Variants of a minibinder against a peptidyl-prolyl cis-trans isomerase

Our target is a peptidyl-prolyl cis-trans isomerase from Chitinophagaceae: MKRTALCLLAAVTVTLAANAQTKKPVAKPGIKTPAAPAKSVPAAPVLKNSTDSFSYAVGCNIATSMKQQGITNVNAAMLQKAIDDVLRGRPRLLNDEQANIALQTKMEEISNQKSSGEKIKGEAFLASNKKKAGVTVLPNGLQYEVLQSGAANGAKPTVEDTVVVHYVGTLIDGTKFDASTDRGEPAEFPLGGVIRGWTEILQLMKVGDKWKVAIPSQLAYGDRGAGGAIPPGATLVFEIELLNIKPAVK

We start from this 70-residue minibinder: DEEHLRIFEAFAEEQLKKYRGGSPEERDQAIDSMFRLLQFFLNLNPGDEELKKRFRRALAFFRLQMPPRD

Predicted complex (target, then binder):
């Protein structure tokens, strides 16, 4: 749980710094927009000078980054107070350690909320998928469909073996997040050192099999996901072709 | 660029070794370290969407080998 929050926090922090550097436009904001001359209405806010334009641009970049991270609820008064306290050298309500903990805690909450929503979508997908002809449902929640069957006497890997596979991994909407073919060669994995869904399903497969496997998130990447490629709580679909087994080496 | 991807992959391989031999806390640190380095490289090349896809796929490959605990 901390791991996803740390990554989201790091993304927000770096984005803020990079956006501030890349968003240093200056000349336009000294030019008054024809913000409505307020004769009978309250005056519209105006950007009076380059400092106003810079400050507003920083706020825009921060808010845009927050929205992209799923942060939609902030106390603007507290944000303003923190900025003033740091810049003016005033006593802070949170020291650096306390601030980091608060950020990590909030990002974990957001990640957990995203994970819960994604799990609901995955549950709906799995409920629909199990109704398809040819789909087998295992007690651990894995579902598979045999696309191609190897020889009847083909070897099955054990957890101690290394498997040689081709695979394509997609989200439930079909978005590809990984494929061995993108690297131009089969992939090799120690079967005991991969996600649980793989460890379990490949022991049921024979050399020459090609299966389509739906893997619930608790048997895949879980609540952490994989850095934006795979959301927290995602159910995954793999096509896995078992090409060969390399027995354990002492 | 290609050099940055090689650096990330070499770092991720090192973290995978730490993950496999690590305590629960060391496993968490290995994953967190990969996420931080990934984010660093994504921010270095913000407009190169093909390079970003390559980094994300590399992360997915190494995460496949780092199963979440519980």
């Amino acid at each position: 749980m901390k791991r996803t929050a740390l990554c989201l926090l790091a993304a927000v922090t770096v984005t803020l710094a990079a956006n501030a550097q890349t968003k240093k436009p200056v000349a336009k904001p000294g030019i008054k927009t024809p913000a409505a001359p307020a004769k009978s209405v309250p005056a519209a806010p105006v950007l009076k000078n380059s400092t106003d334009s810079f400050s507003y641009a920083v706020g825009c970049n921060i808010a845009t980054s927050m929205k992209q991270q799923g942060i939609t609820n902030v106390n603007a008064a507290m944000l303003q107070k923190a900025i003033d306290d740091v810049l003016r050298g005033r006593p802070r309500l949170l020291n650096d350690e306390q601030a980091n903990i608060a950020l990590q805690t909030k990002m974990e909450e957001i990640s957990n909320q995203k994970s819960s929503g994604e799990k609901i979508k995955g549950e709906a997908f799995l409920a629909s998928n199990k109704k398809k002809a040819g789909v087998t449902v295992l007690p651990n929640g894995l579902q598979y469909e045999v696309l191609q069957s190897g020889a009847a006497n083909g070897a099955k890997p054990t957890v101690e073996d290394t498997v040689v596979v081709h695979y394509v991994g997609t989200l439930i909407d079909g978005t590809k997040f990984d494929a061995s073919t993108d690297r131009g060669e089969p992939a090799e994995f120690p079967l005991g050192g991969v996600i649980r869904g793989w460890t379990e399903i490949l022991q049921l497969m024979k050399v020459g099999d090609k299966w389509k496997v739906a893997i619930p998130s608790q048997l895949a990447y879980g609540d952490r996901g994989a850095g934006g490629a795979i959301p927290p709580g995602a159910t995954l679909v793999f096509e896995i072709e078992l090409l060969n087994i390399k027995p354990a080496v002492k | 660029d290609e050099e940055h991807l090689r650096i990330f992959e070499a770092f991720a391989e090192e973290q995978l070794k730490k993950y496999r031999g690590g305590s629960p806390e060391e496993r968490d640190q290995a994953i967190d370290s990969m996420f931080r380095l990934l984010q660093f490289f994504l921010n270095l090349n913000p407009g190169d969407e093909e390079l970003k896809k390559r980094f994300r796929r590399a992360l997915a490959f190494f995460r496949l080998q780092m199963p979440p605990r519980d």

Every structure and outcome here is computed rather than measured, so real binding may differ.

We begin by changing the binder's D to L at position 28, in its second helix. This variant ranks worse. The aspartate only grazes the target's R224, and with leucine the binder can't be placed reliably. Losing a negative charge near that arginine may be the cost.

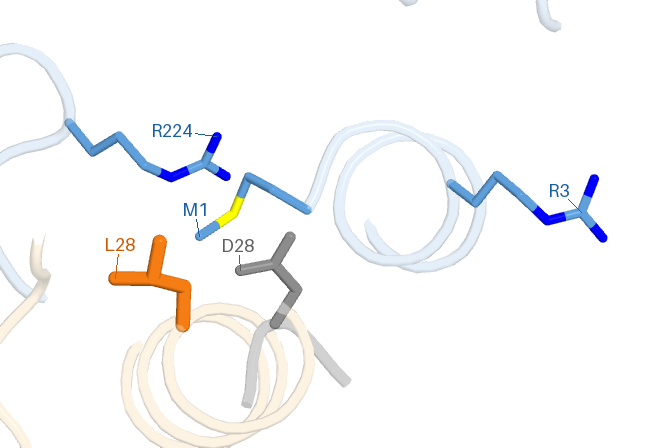
D to L at binder position 28, with the old side chain gray, the new one orange, and target residues M1, R3 and R224 blue. Each close-up shows one of several predicted models, with close polar atoms joined by dashes; the text goes by what most predictions agree on, which may be fewer bonds.

Next come D to P at position 28, I to T at 31 and D to T at 32. The predicted effect is negative. Originally, I31 rests against the target's R224 and D32 forms a salt bridge with it; now the binder's placement is uncertain. Threonine has no charge and proline can disrupt a helix, but we can't separate their effects.

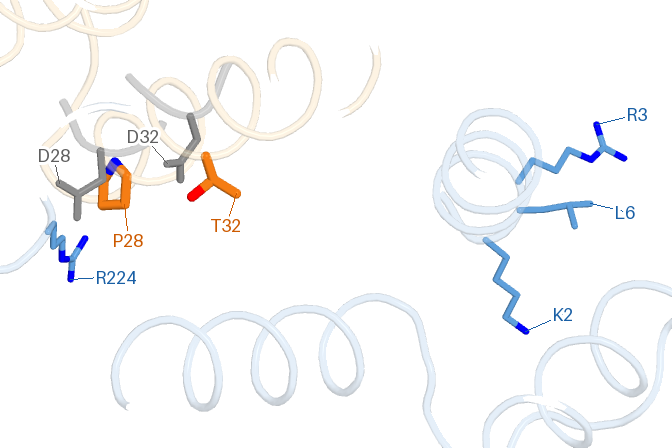
D to T at position 32 and D to P at 28, with target residues R3 and R224.

Now take D to Q at position 32, L to Y at 64 and M to L at 66. Together they are computed to be unfavorable. L64, in the third helix, nestles among the target's F189, I195 and W198, while the binder's loop residue M66 has no lasting partner. The variant gives no trustworthy complex. Tyrosine may crowd the pocket, and glutamine can't keep D32's salt bridge.

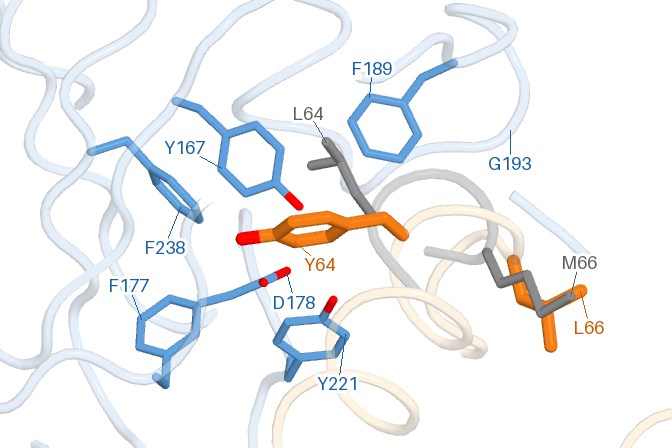
L to Y at position 64 and M to L at 66, with target residues including F189 and Y221.

With F to V at position 35, in the second helix, the modelled interaction gets weaker. The phenylalanine just brushes the target's R3, R224, A226 and G227, yet with valine no clear arrangement emerges. Such faint contacts don't explain the result.

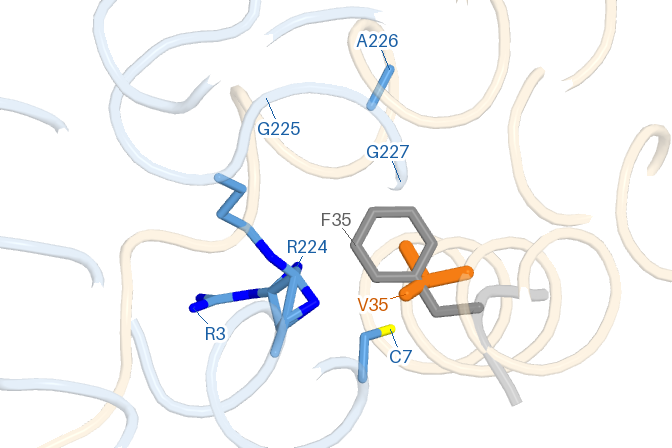
F to V at position 35, overlaid on the earlier pose near target residues R224, A226 and G227.

We then combine D to E at position 28, L to V at 64 and P to D at 68. This ranks worse than the start, and where the binder sits is unclear. Glutamate keeps the charge near the target's R224, but valine may underfill L64's pocket. Aspartate also puts a charge where the loop proline lay against the target's A220 and Y221. Any of these could contribute.

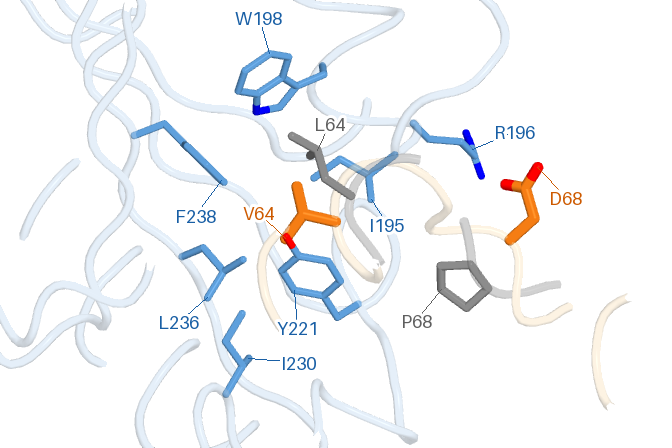
L to V at position 64 and P to D at 68, overlaid on the earlier pose near target residues I195, W198 and Y221.

What about P to F at position 67, in that same loop? The predicted effect is negative. Proline fits against the target's V194 and I195, whereas phenylalanine leaves the complex ill defined. Being hydrophobic is apparently not enough here.

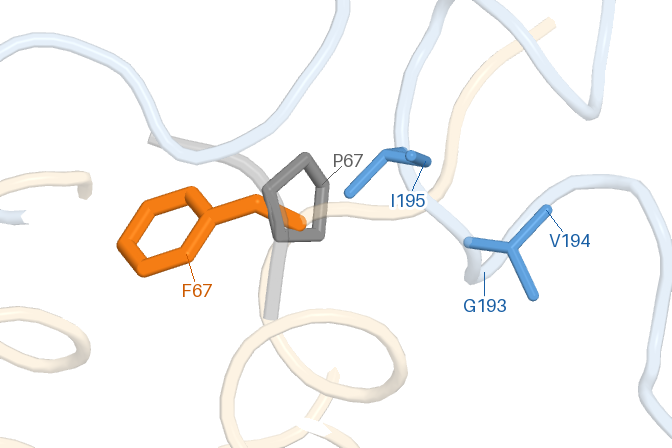
P to F at position 67, overlaid on the earlier pose beside target residues G193, V194 and I195.

Still working from the start, we change R to Q at position 57, L to H at 59 and F to W at 61, all in the third helix. The variant ranks better and becomes the running best. R57 forms a salt bridge with the target's D182 but sits near its positive K176. Glutamine hydrogen-bonds to D182 and touches the target's D178, plausibly avoiding that repulsion. Positions 59 and 61 keep their partners, and the binder's R20 picks up the target's P190. No single change can take the credit.

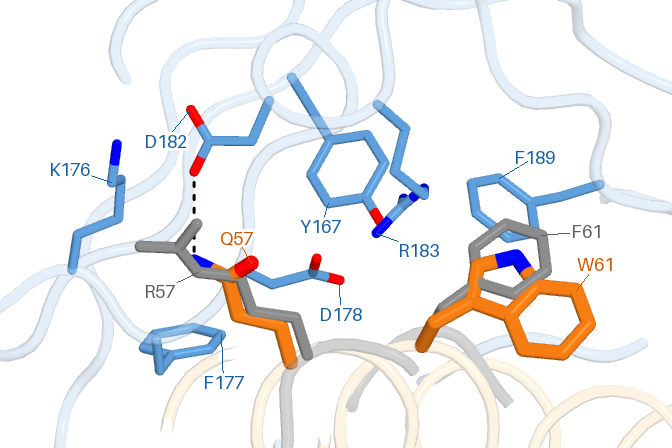
R to Q at position 57 and F to W at 61, with target residues K176, D178, D182, R183 and F189.

On that background, R to L at position 36 is computed to be unfavorable, so arginine stays. It has no regular partner, while leucine reaches from the second helix to the target's C7, A10 and A11. The binder shifts: its F40 meets the target's V14 and A18, but R20 and P68 let go of the target's P190 and A220, respectively. The new contacts seem not to repay that disturbance.

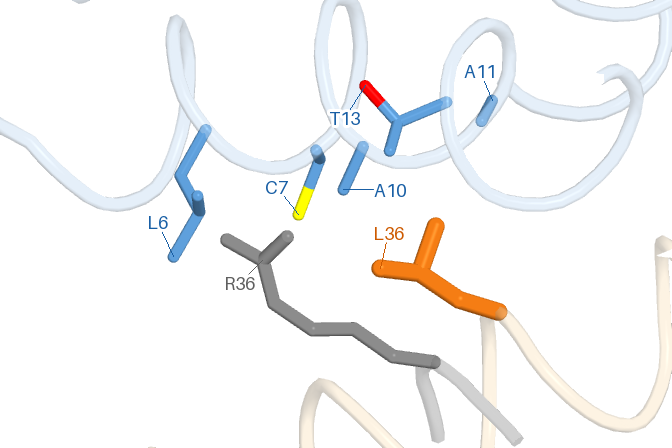
R to L at position 36, with target residues C7, A10 and A11.

Our next variant carries F to D at position 35, L to A at 37 and A to H at 60. The modelled interaction gets stronger, and we keep all three. Alanine at 60 touches only the target's D178. Histidine also lies against the target's F177, Y221 and F238, and hydrogen-bonds to D178 and Y221. A polar ring seems to suit this aromatic, partly polar pocket, though the change isn't tested alone. D35 makes only glancing contact, position 37 has no steady partner either way, and I31 settles against the target's R224.

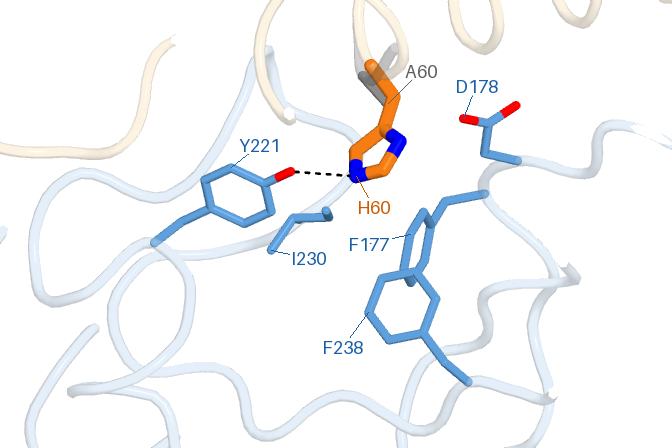
A to H at position 60, among target residues F177, D178, Y221 and F238.

Changing P to M at position 67 ranks far worse than the running best. Proline lies along the target's G193, V194 and I195, and with methionine the binder has no dependable placement. As with phenylalanine, we may be losing a compact ring that both fits the surface and restrains the loop.

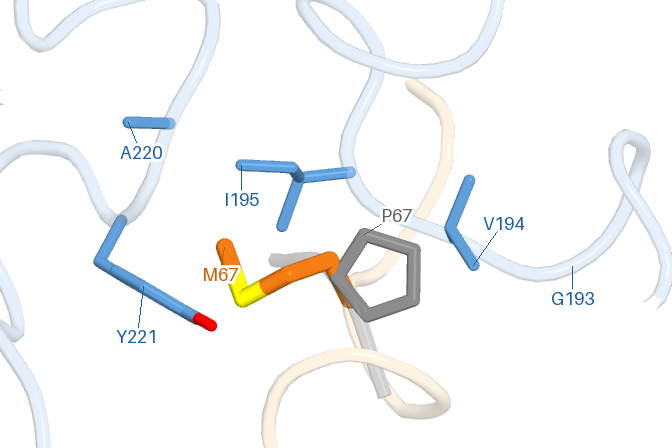
P to M at position 67, beside target residues G193, V194 and I195.

For D to A at position 32, the predicted effect is strongly negative. In the running best, this aspartate forms salt bridges with the target's R3 and R224. Alanine can make neither, and the complex becomes uncertain, which suggests that this charge pairing anchors the second helix.

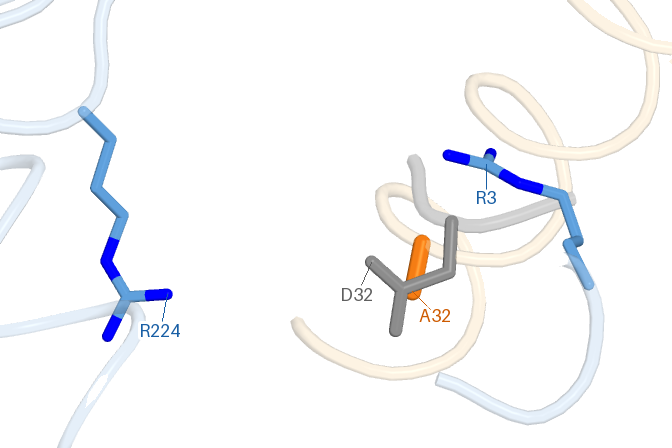
D to A at position 32, with target residues R3 and R224.

Now consider H to D at position 59. It is computed to be favorable and joins the running best. Histidine skims the target's A226 and G227, and aspartate skims only G227. Elsewhere, W61 gains contact with the target's R183, and D28 loses a salt bridge to the target's R224. The binder's R63 escapes the like charge of R224 but gives up a hydrogen bond to the target's G225 backbone. These mixed shifts offer no clear explanation.

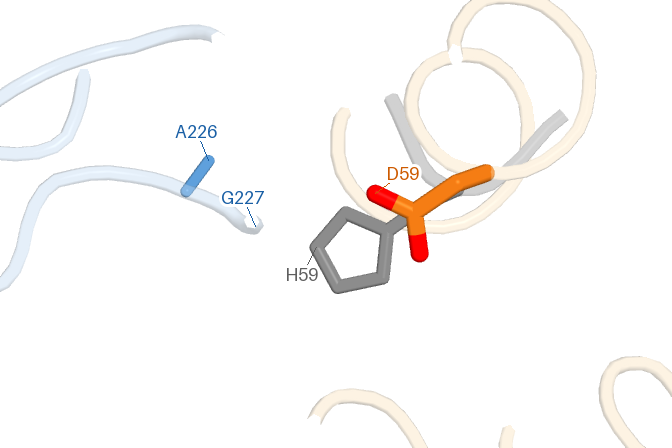
H to D at position 59, near target residues A226 and G227.

Then W to F at position 61 restores the starting residue. This ranks better, and we carry it forward. Tryptophan touches the target's R183 and F189, phenylalanine only F189. The smaller ring may fit more comfortably, which suggests that tryptophan wasn't the source of the earlier gain.

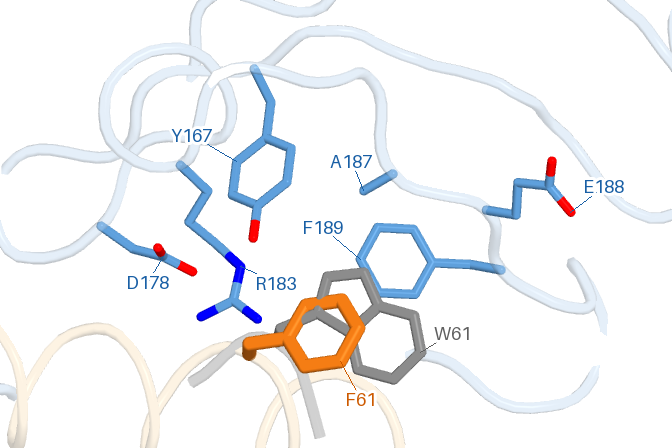
W to F at position 61, with target residues R183 and F189.

With R to E at position 36, H to F at 60 and F to Y at 61, the modelled interaction gets much weaker. E36 touches the target's C7, and Y61 stays against its F189. F60 keeps histidine's neighbors and adds the target's I230, but loses the hydrogen bonds to D178 and Y221. Q57 also loses packing against the target's D182. The missing hydrogen bonds are a plausible cause, though the three changes aren't separated.

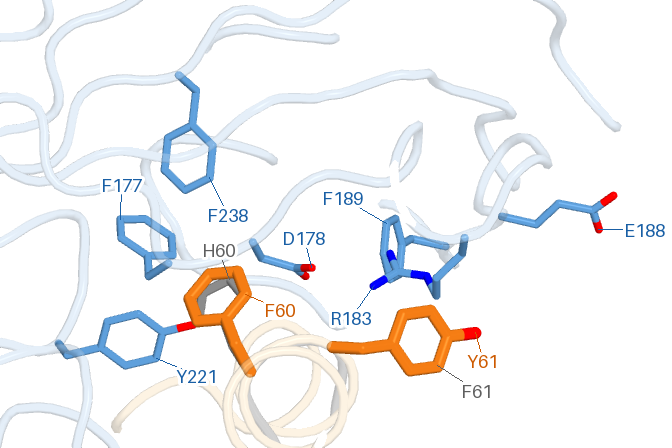
H to F at position 60 and F to Y at 61, with target residues D178, F189 and Y221.

Changing R to F at position 63, in the third helix, ranks about the same, so the running best stands. Arginine leans on the target's Y221 and A226, phenylalanine on its R224, A226 and G227. The binder's Y19, Q57 and M66 gain hydrogen bonds, while L38 leaves the target's G227. Gains and losses may simply cancel.

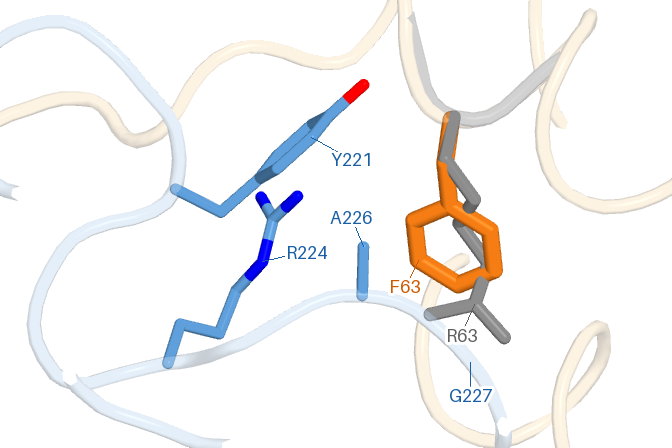
R to F at position 63, with target residues Y221, R224, A226 and G227.

The overall best ranks far better than the start. It carries D35, A37, Q57, D59 and H60, with phenylalanine back at 61: DEEHLRIFEAFAEEQLKKYRGGSPEERDQAIDSMDRALQFFLNLNPGDEELKKRFRQADHFFRLQMPPRD

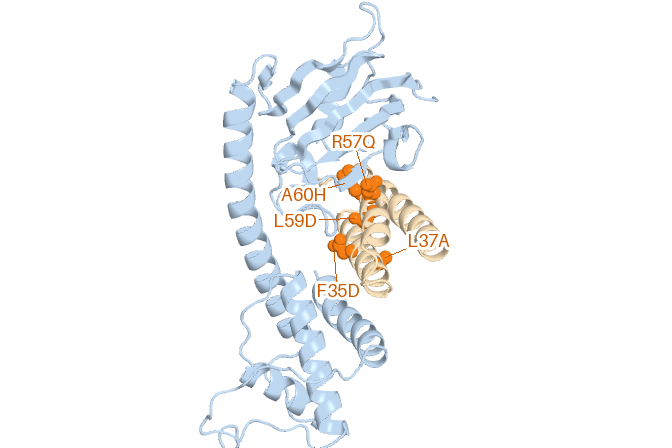
The final complex, with the target pale blue, the binder pale orange and side chains that differ from the start as orange spheres.

So what does this target want? On the binder's second helix, the predictions favor negative charge facing the target's R224, above all D32, with D35 also forming a salt bridge in the final complex. On the third helix they favor neutral, polar Q57, a hydrogen-bonding ring at 60 and leucine in the hydrophobic pocket at 64, although that evidence comes from combined changes. Single changes support phenylalanine over tryptophan at 61 and aspartate over histidine at 59, while 63 accepts arginine or phenylalanine. In the loop, the predictions favor proline at 67, and possibly at 68. They argue against removing the charge at 32, putting larger side chains at 67, or adding hydrophobic contact at 36 that shifts the binder from its seat.